Minibinder design against a Pseudomonadota ATPase

The target is an ATPase from Pseudomonadota, possibly a single domain of it.

Target sequence: MDRFVVISGCSGGGKSTLLAELRRQGHVVIEEPGRRVVQAEDRTGGQAVPWIDMAAFLRRVIATARHDHATAHAGNGQWVFFDRGLVDAAAALQELTGEPLLTMLGQRYRYHRRVFLAPPWPEIYKQDRERRHGIRAARTEYQRLQKAYPALGYEVSLLPKVSVLERADFVLSTLSDLS

Starting binder sequence: MKLLSDSARRIILDLMEQFDDDDPFLDDLLRRHAPHIRRQLTAAEDDATRHERRFRRRILRRIDRVEREAR

The two are predicted to dock like this:
């Protein structure tokens, strides 16, 4: 788990490009479970998809994330980067249902103490001058993650708004400094 | 079914973004679930970013296309 690193944050914040670069450099990347959950539900005719039953979907996502956490391995010199953590899904499910899930699940399934979050882009705010509410919602989701991870004892680093190579260097150098 | 909150609808959009633009699984998924997905994506008073709005429109157009082709 000290090699299991979460990269999370806003949609459209460049996470997928960063994760692809980290994989190209030889690190393990574990995709967010959502696509796999929908594909599995489709094969079985299940209803645990977000547009039918969001709570059931998120419970499947959490179950898949637990399995990923239990089965992931890093070779010598490798990190394992998770595209969002179990904490992300637990926070969403807690918001949806009111069930106090975040602390219980977040304390049991631990990742590296340093979490990297992709912040909202300032240019999205400027480009969306007519609809400032969209920036507020993206900030609200981002701010929720900024509260959830530290409440579980994680230290959060914000990904800089720089090239993908520079972002990868930032992540890897930060992790190297903490080793 | 009730309409999802703005933050819950983002889960749908984030999920759709994980599929490649030409992924035939996404076309099949949209065809089978068109009424549910369209309802969630069109009824919202939109608190979305510019990226989210563009992607939402792209998905809605894709739903229209797959429904036309199924006729």
């Amino acid at each position: 788990m000290d090699r299991f690193v979460v990269i999370s944050g806003c949609s459209g914040g460049g996470k997928s490009t960063l994760l692809a670069e980290l994989r190209r450099q030889g690190h393990v990347v574990i995709e967010e479970p959502g696509r796999r959950v929908v594909q599995a539900e489709d094969r079985t005719g299940g209803q645990a998809v977000p547009w039918i039953d969001m709570a059931a979907f998120l419970r499947r996502v959490i179950a898949t994330a637990r399995h990923d956490h239990a089965t992931a391995h890093a070779g010598n010199g490798q990190w394992v980067f998770f595209d969002r953590g179990l904490v992300d899904a637990a926070a969403a499910l807690q918001e949806l249902t009111g069930e106090p899930l975040l602390t219980m699940l977040g304390q049991r399934y631990r990742y590296h103490r340093r979490v990297f979050l992709a912040p909202p882009w300032p240019e999205i705010y400027k480009q969306d001058r007519e609809r400032r509410h969209g920036i507020r919602a993206a900030r609200t989701e981002y701010q929720r993650l900024q509260k959830a991870y530290p409440a579980l004892g994680y230290e959060v680093s914000l990904l800089p708004k720089v090239s993908v190579l520079e972002r990868a260097d930032f992540v890897l150098s930060t992790l190297s400094d903490l080793s | 079914m009730k309409l999802l909150s703005d933050s819950a609808r983002r889960i749908i959009l984030d999920l759709m973004e994980q599929f490649d633009d030409d992924d035939p699984f996404l076309d099949d998924l949209l065809r089978r679930h068109a009424p549910h997905i369209r309802r969630q994506l069109t009824a919202a008073e939109d608190d979305a970013t510019r990226h989210e709005r563009r992607f939402r429109r792209r998905i809605l157009r894709r739903i229209d296309r797959v429904e036309r082709e199924a006729r």

Every structure and every statement about binding here comes from prediction, not measurement.

The variant p.Met1Val/p.Ile11Gln/p.Phe25His is predicted to bind far worse than its parent, the starting design, and is dropped. In the parent, binder Met1 grazes target Ile52, Ile11 in helix 1 rests on target Met54, and Phe25 in helix 2 lies against target Val38, Gln39 and Asp42. The variant has no reliable pose, so its contacts cannot be read. Making two hydrophobic contact residues more polar is a plausible cause, but no single change can be blamed.

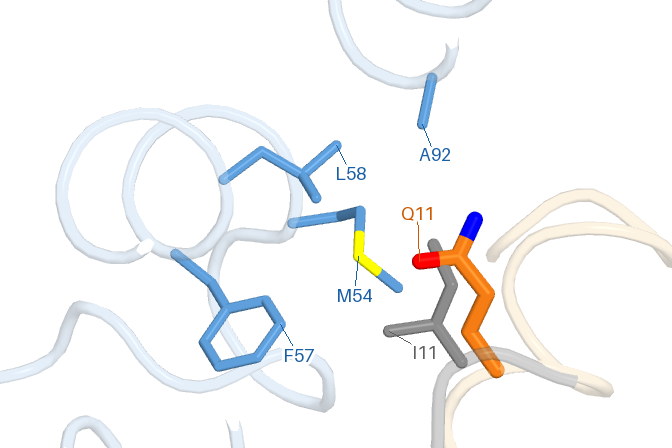
The p.Ile11Gln change near target Met54, Phe57, Leu58 and Ala92, with the old side chain gray, the new one orange and target residues blue. Dashes in these pictures mark polar contacts in a single prediction; the description keeps to bonds found in a majority of the models.

On the same parent, p.Leu15Val is predicted to boost binding. Binder Leu15, in helix 1, touches target Gly34, Arg35, Val38, Pro50 and Trp51. The shorter valine keeps Gly34, gives up the others and meets target Phe57. Nearby, binder Phe19 gains target Gln39, while binder Phe25 loses target Val38. A compact side chain may let the helix sit more comfortably against the target's glycine. This variant becomes the parent.

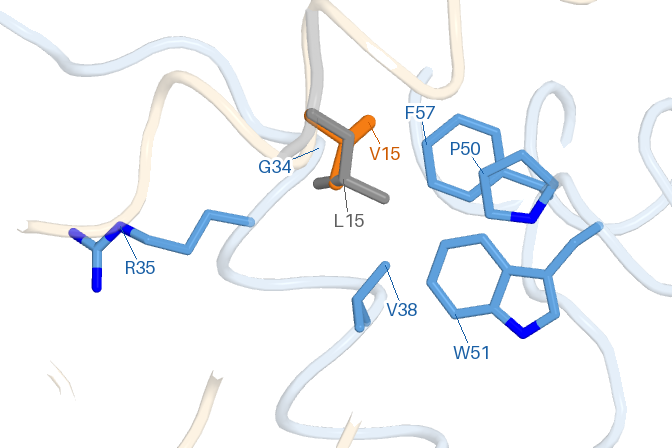
The p.Leu15Val change with target Gly34, Arg35, Val38, Pro50, Trp51 and Phe57.

The change p.Ile12Val is predicted to diminish binding and is not kept. Binder Ile12, also in helix 1, covers target Pro50 and Trp51, whereas valine reaches only the proline. The missing methyl group probably leaves the tryptophan ring less well covered.

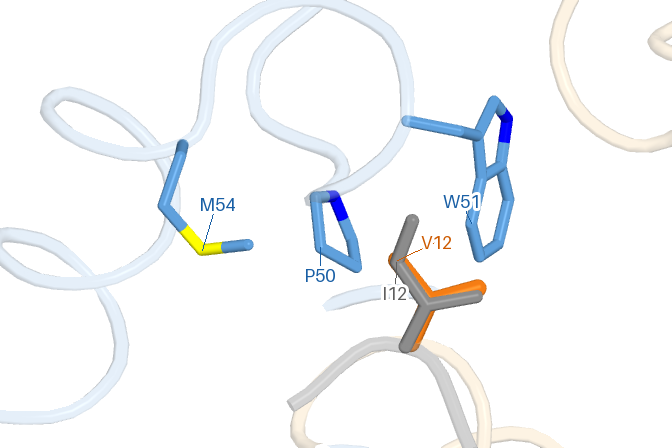
The p.Ile12Val change with target Pro50, Trp51 and Met54.

With p.Ile12Val/p.Met16Leu, predicted binding is about level with the parent, which stays. Binder Leu16 lies on target Trp51 as the methionine does, a helical turn from position 12. Val12 now reaches both Pro50 and Trp51 on the target, and binder Val15 picks up Pro50. Since Val12 alone is unfavorable, leucine seems to compensate, perhaps by tightening the packing around the tryptophan.

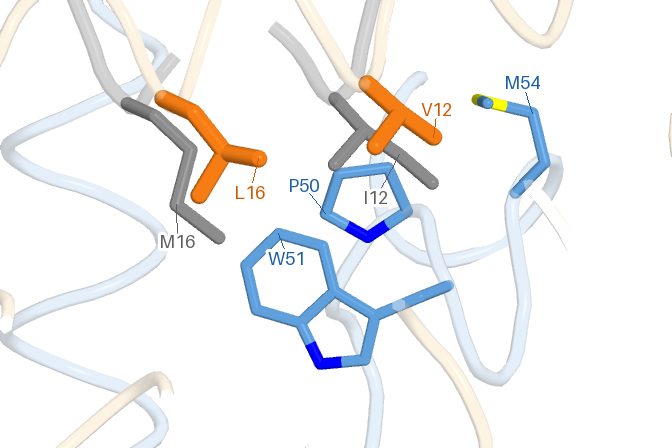
The p.Ile12Val/p.Met16Leu changes with target Pro50, Trp51 and Met54.

The variant p.Ser5Pro/p.Met16Leu is predicted to bind better and takes over as parent. Binder Ser5, in the loop before helix 1, has no stable target contact, and proline there just brushes target Leu96. Leu16 again rests on target Trp51, while in helix 2, binder Leu29 gains target Asp42 and binder His36 gains target Ile52. The previous comparison suggests that leucine helps, and proline may stiffen the loop, but their shares are not separated here.

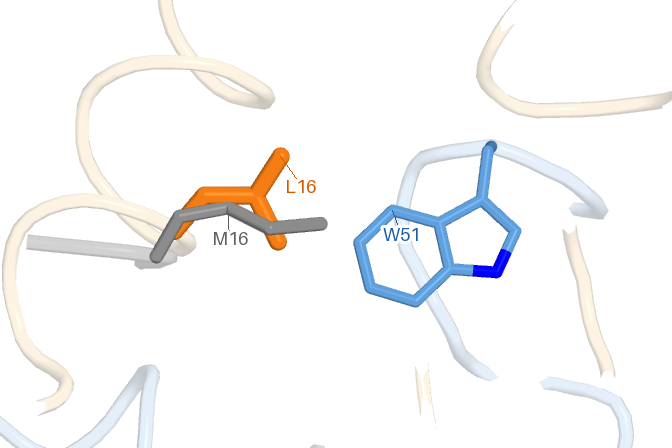
The p.Met16Leu change with target Trp51.

Predicted binding is essentially unchanged by p.Glu69Ala, which is not carried forward. Neither side chain at this position in binder helix 3 engages the target. The newly gained contacts of binder Leu29 and His36 disappear without evident cost, suggesting that they matter little.

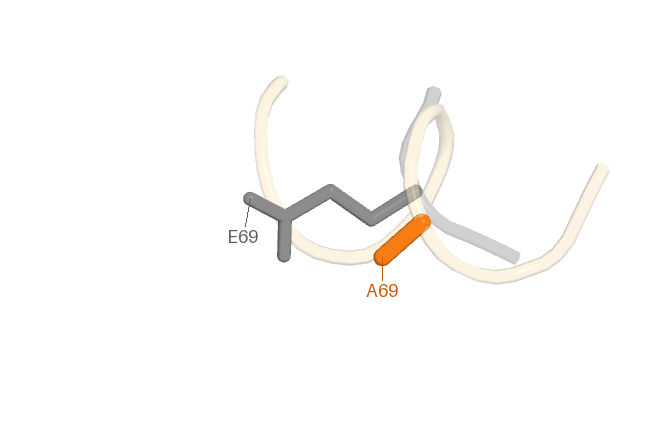
The p.Glu69Ala change, with no target residue close enough to be drawn.

The variant p.Pro5Arg/p.Asp14Gly/p.Arg50Trp is predicted to bind about as well as the parent and is not adopted. Binder Arg5 loses the proline's light touch on target Leu96. In helix 1, Asp14 forms a salt bridge with target Arg84 but also sits near the like charge of target Glu141, and glycine removes both. In helix 3, Arg50 skims target Glu123, whereas tryptophan lies against target Tyr125. The pose shifts: binder Arg10 pairs with target Glu141, and binder Leu4 leaves target Met54. Gains and losses may cancel, and the Asp14 salt bridge appears dispensable in this combination.

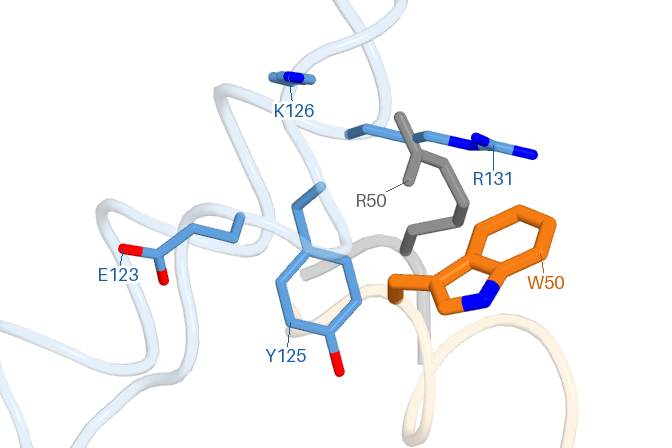
The p.Arg50Trp change with target Glu123, Tyr125, Lys126 and Arg131.

Together, p.Ile12Thr/p.Leu16Phe/p.Glu52Lys are predicted to diminish binding, so the parent stands. Binder Thr12 keeps target Trp51 but loses Pro50, and Phe16 stays on that tryptophan. Lys52 in helix 3 grazes target Ser11, where the glutamate makes no lasting contact. The binder shifts, bringing its Arg10 near target Arg144 and drawing its Phe19 off target Val38. A smaller, polar residue at 12 and a bulkier one at 16 may both fit this hydrophobic patch poorly, though neither is isolated.

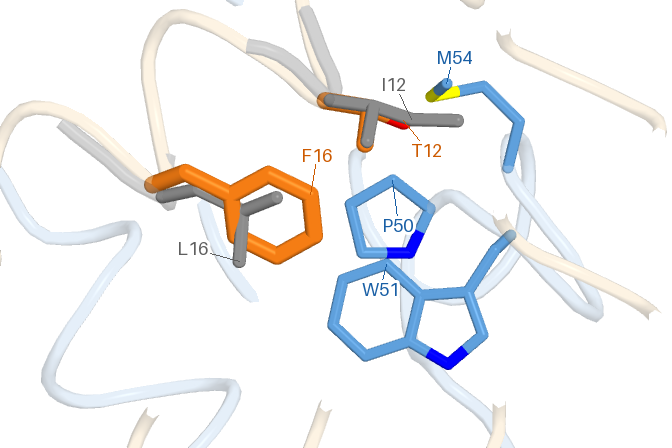
The p.Ile12Thr/p.Leu16Phe changes with target Pro50, Trp51 and Met54.

The variant p.Pro5Met/p.Gln18Tyr/p.Arg32Thr is predicted to bind much worse and is discarded. Binder Gln18, in helix 1, hydrogen bonds to target Glu32 and the backbone of target Arg35. Tyrosine still lies against both but trades those bonds for one to target Asp83. In helix 2, binder Arg32 forms a salt bridge with target Asp42, which the short, neutral threonine cannot replace. Met5 has no stable contact. Because proline is also lost in an earlier neutral variant, the polar losses at 18 and 32 are the likelier causes, separately or together.

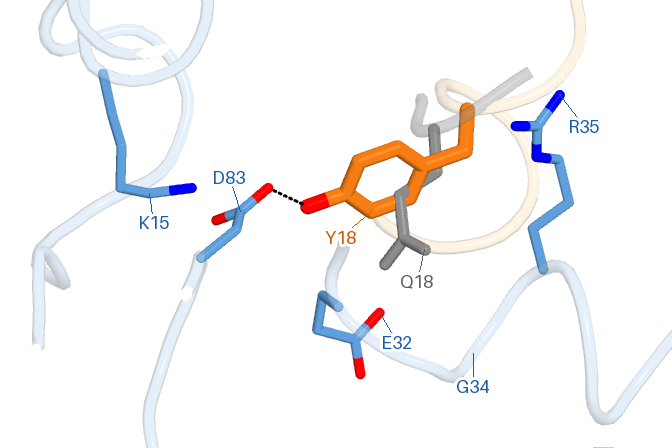
The p.Gln18Tyr change with target Lys15, Glu32, Gly34, Arg35 and Asp83.

On its own, p.Ile12Phe is predicted to diminish binding sharply and is not kept. Phenylalanine touches target Pro50 and Trp51 just as isoleucine does, so these contacts do not explain the drop. The ring may be too bulky for the site and disturb the neighboring packing, as binder Phe19 loses target Gln39. With valine also unfavorable alone, position 12 seems to need a close match in size and shape.

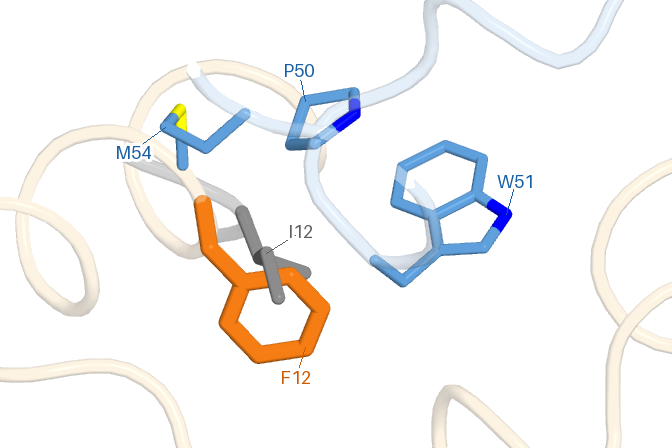
The p.Ile12Phe change with target Pro50, Trp51 and Met54.

The change p.Arg71Ala leaves predicted binding about where it is, and the parent is retained. This is the binder's C-terminal residue, and neither arginine nor alanine holds a contact with the target.

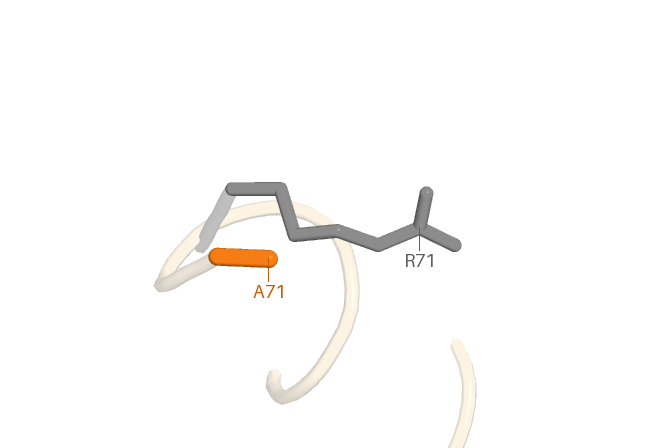
The p.Arg71Ala change, with no target residue close enough to be drawn.

For p.Asp28Arg, the prediction is no appreciable change in binding, and the parent stays. Reversing this charge in binder helix 2 might be expected to attract nearby target Asp42, but neither side chain makes a lasting target contact.

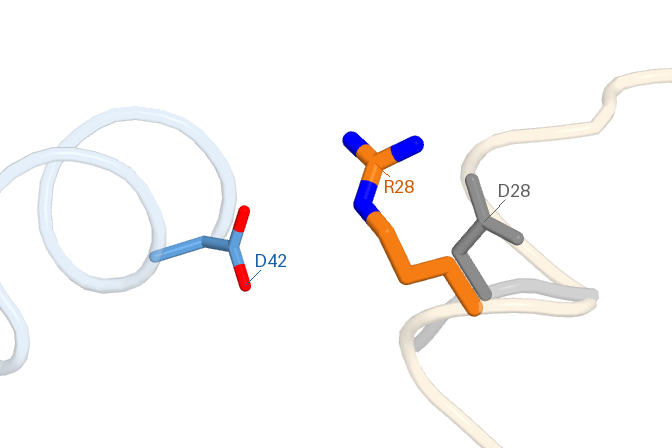
The p.Asp28Arg change with target Asp42.

The variant p.Phe19Ala/p.Phe25Leu is predicted to bind far worse and is dropped. In the parent, binder Phe19, in the loop after helix 1, spreads over target Arg35, Val38 and Gln39, and Phe25 continues along that target helix over Gln39 and Asp42. Without the rings, no dependable pose emerges. Their broad faces probably cover the helix in a way that smaller side chains cannot. Both variants that lose their pose replace Phe25, though always alongside other changes.

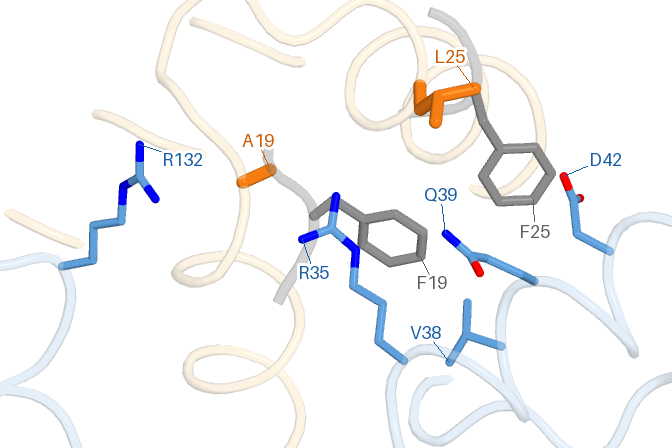
The p.Phe19Ala/p.Phe25Leu changes with target Arg35, Val38, Gln39, Asp42 and Arg132.

Combined, p.Ala8Gly/p.Asp28Arg/p.Arg31Leu are predicted to boost binding, and this variant becomes the parent. Binder position 8, in helix 1, only brushes target Met54, whether alanine or glycine. In helix 2, Arg28 now lightly touches target Asp42, and position 31 has no stable contact before or after. Binder Asp14 gains a hydrogen bond to target Ser11. These small differences do not readily explain the gain. Since p.Asp28Arg is neutral alone, the benefit presumably involves one or both of the other changes.

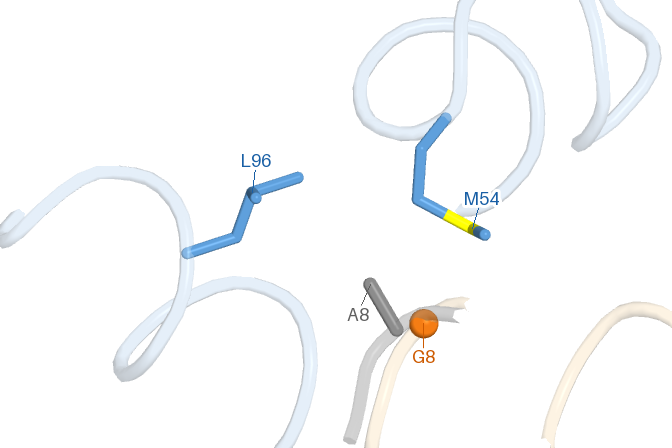
The p.Ala8Gly change with target Met54 and Leu96.

With p.Arg10Lys, binding is predicted to stay much the same, and the change is not kept. Both side chains, on binder helix 1, are positive and only skim target Glu141, so the swap alters little.

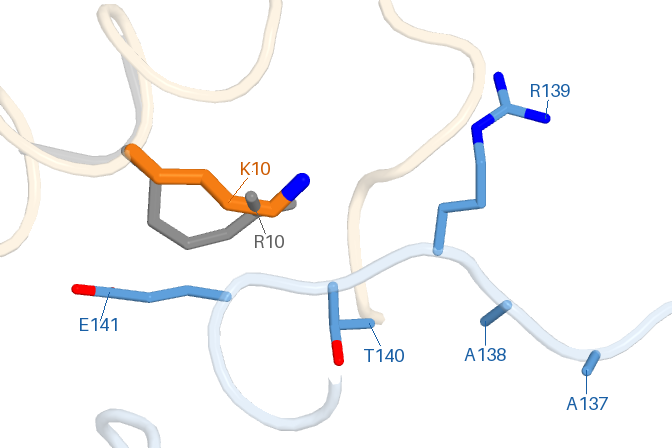
The p.Arg10Lys change with target Ala137, Ala138, Arg139, Thr140 and Glu141.

The best design carries p.Ser5Pro/p.Ala8Gly/p.Leu15Val/p.Met16Leu/p.Asp28Arg/p.Arg31Leu. It is predicted to bind far better than the starting design, with a confidently modelled interface.

Final binder sequence: MKLLPDSGRRIILDVLEQFDDDDPFLDRLLLRHAPHIRRQLTAAEDDATRHERRFRRRILRRIDRVEREAR

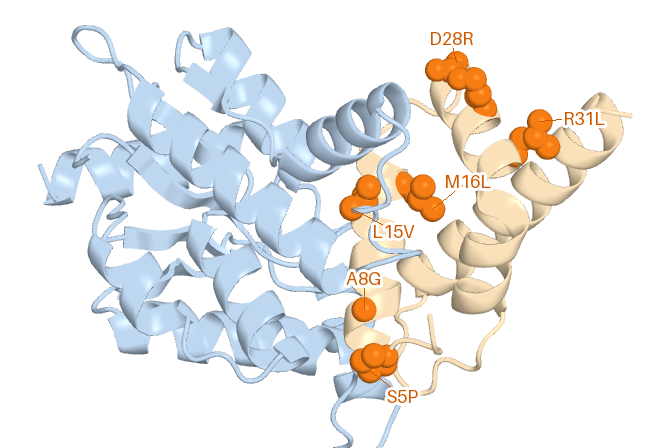
The whole final complex, with the target pale blue, the binder pale orange and side chains that differ from the start as orange spheres.

The predictions favor a binder that surrounds target Trp51 and its neighbor Pro50 with closely fitted side chains. Isoleucine is preferred at binder position 12 and leucine appears to suit 16, with Leu29, His33, His36 and Ile37 completing the site from helix 2. Next to it, the compact Val15 is favored over leucine against target Gly34 and Phe57, and the hydrophobic Ile11 covers target Met54 and Phe57.

Along the target helix from Arg35 to Asp42, the predictions support keeping aromatic rings at binder positions 19 and 25, a glutamine at 18 to hydrogen bond with target Glu32 and the Arg35 backbone, and an arginine at 32 to pair with target Asp42. The evidence for these residues and for Ile11 comes from combined changes, so it is less certain than that for positions 12 and 15. Binder positions 10, 28, 69 and 71 tolerate the substitutions tried. What the predictions disfavor is shrinking or enlarging Ile12, stripping the aromatic pair, making the hydrophobic contacts polar, and giving up the polar contacts of Gln18 and Arg32 together.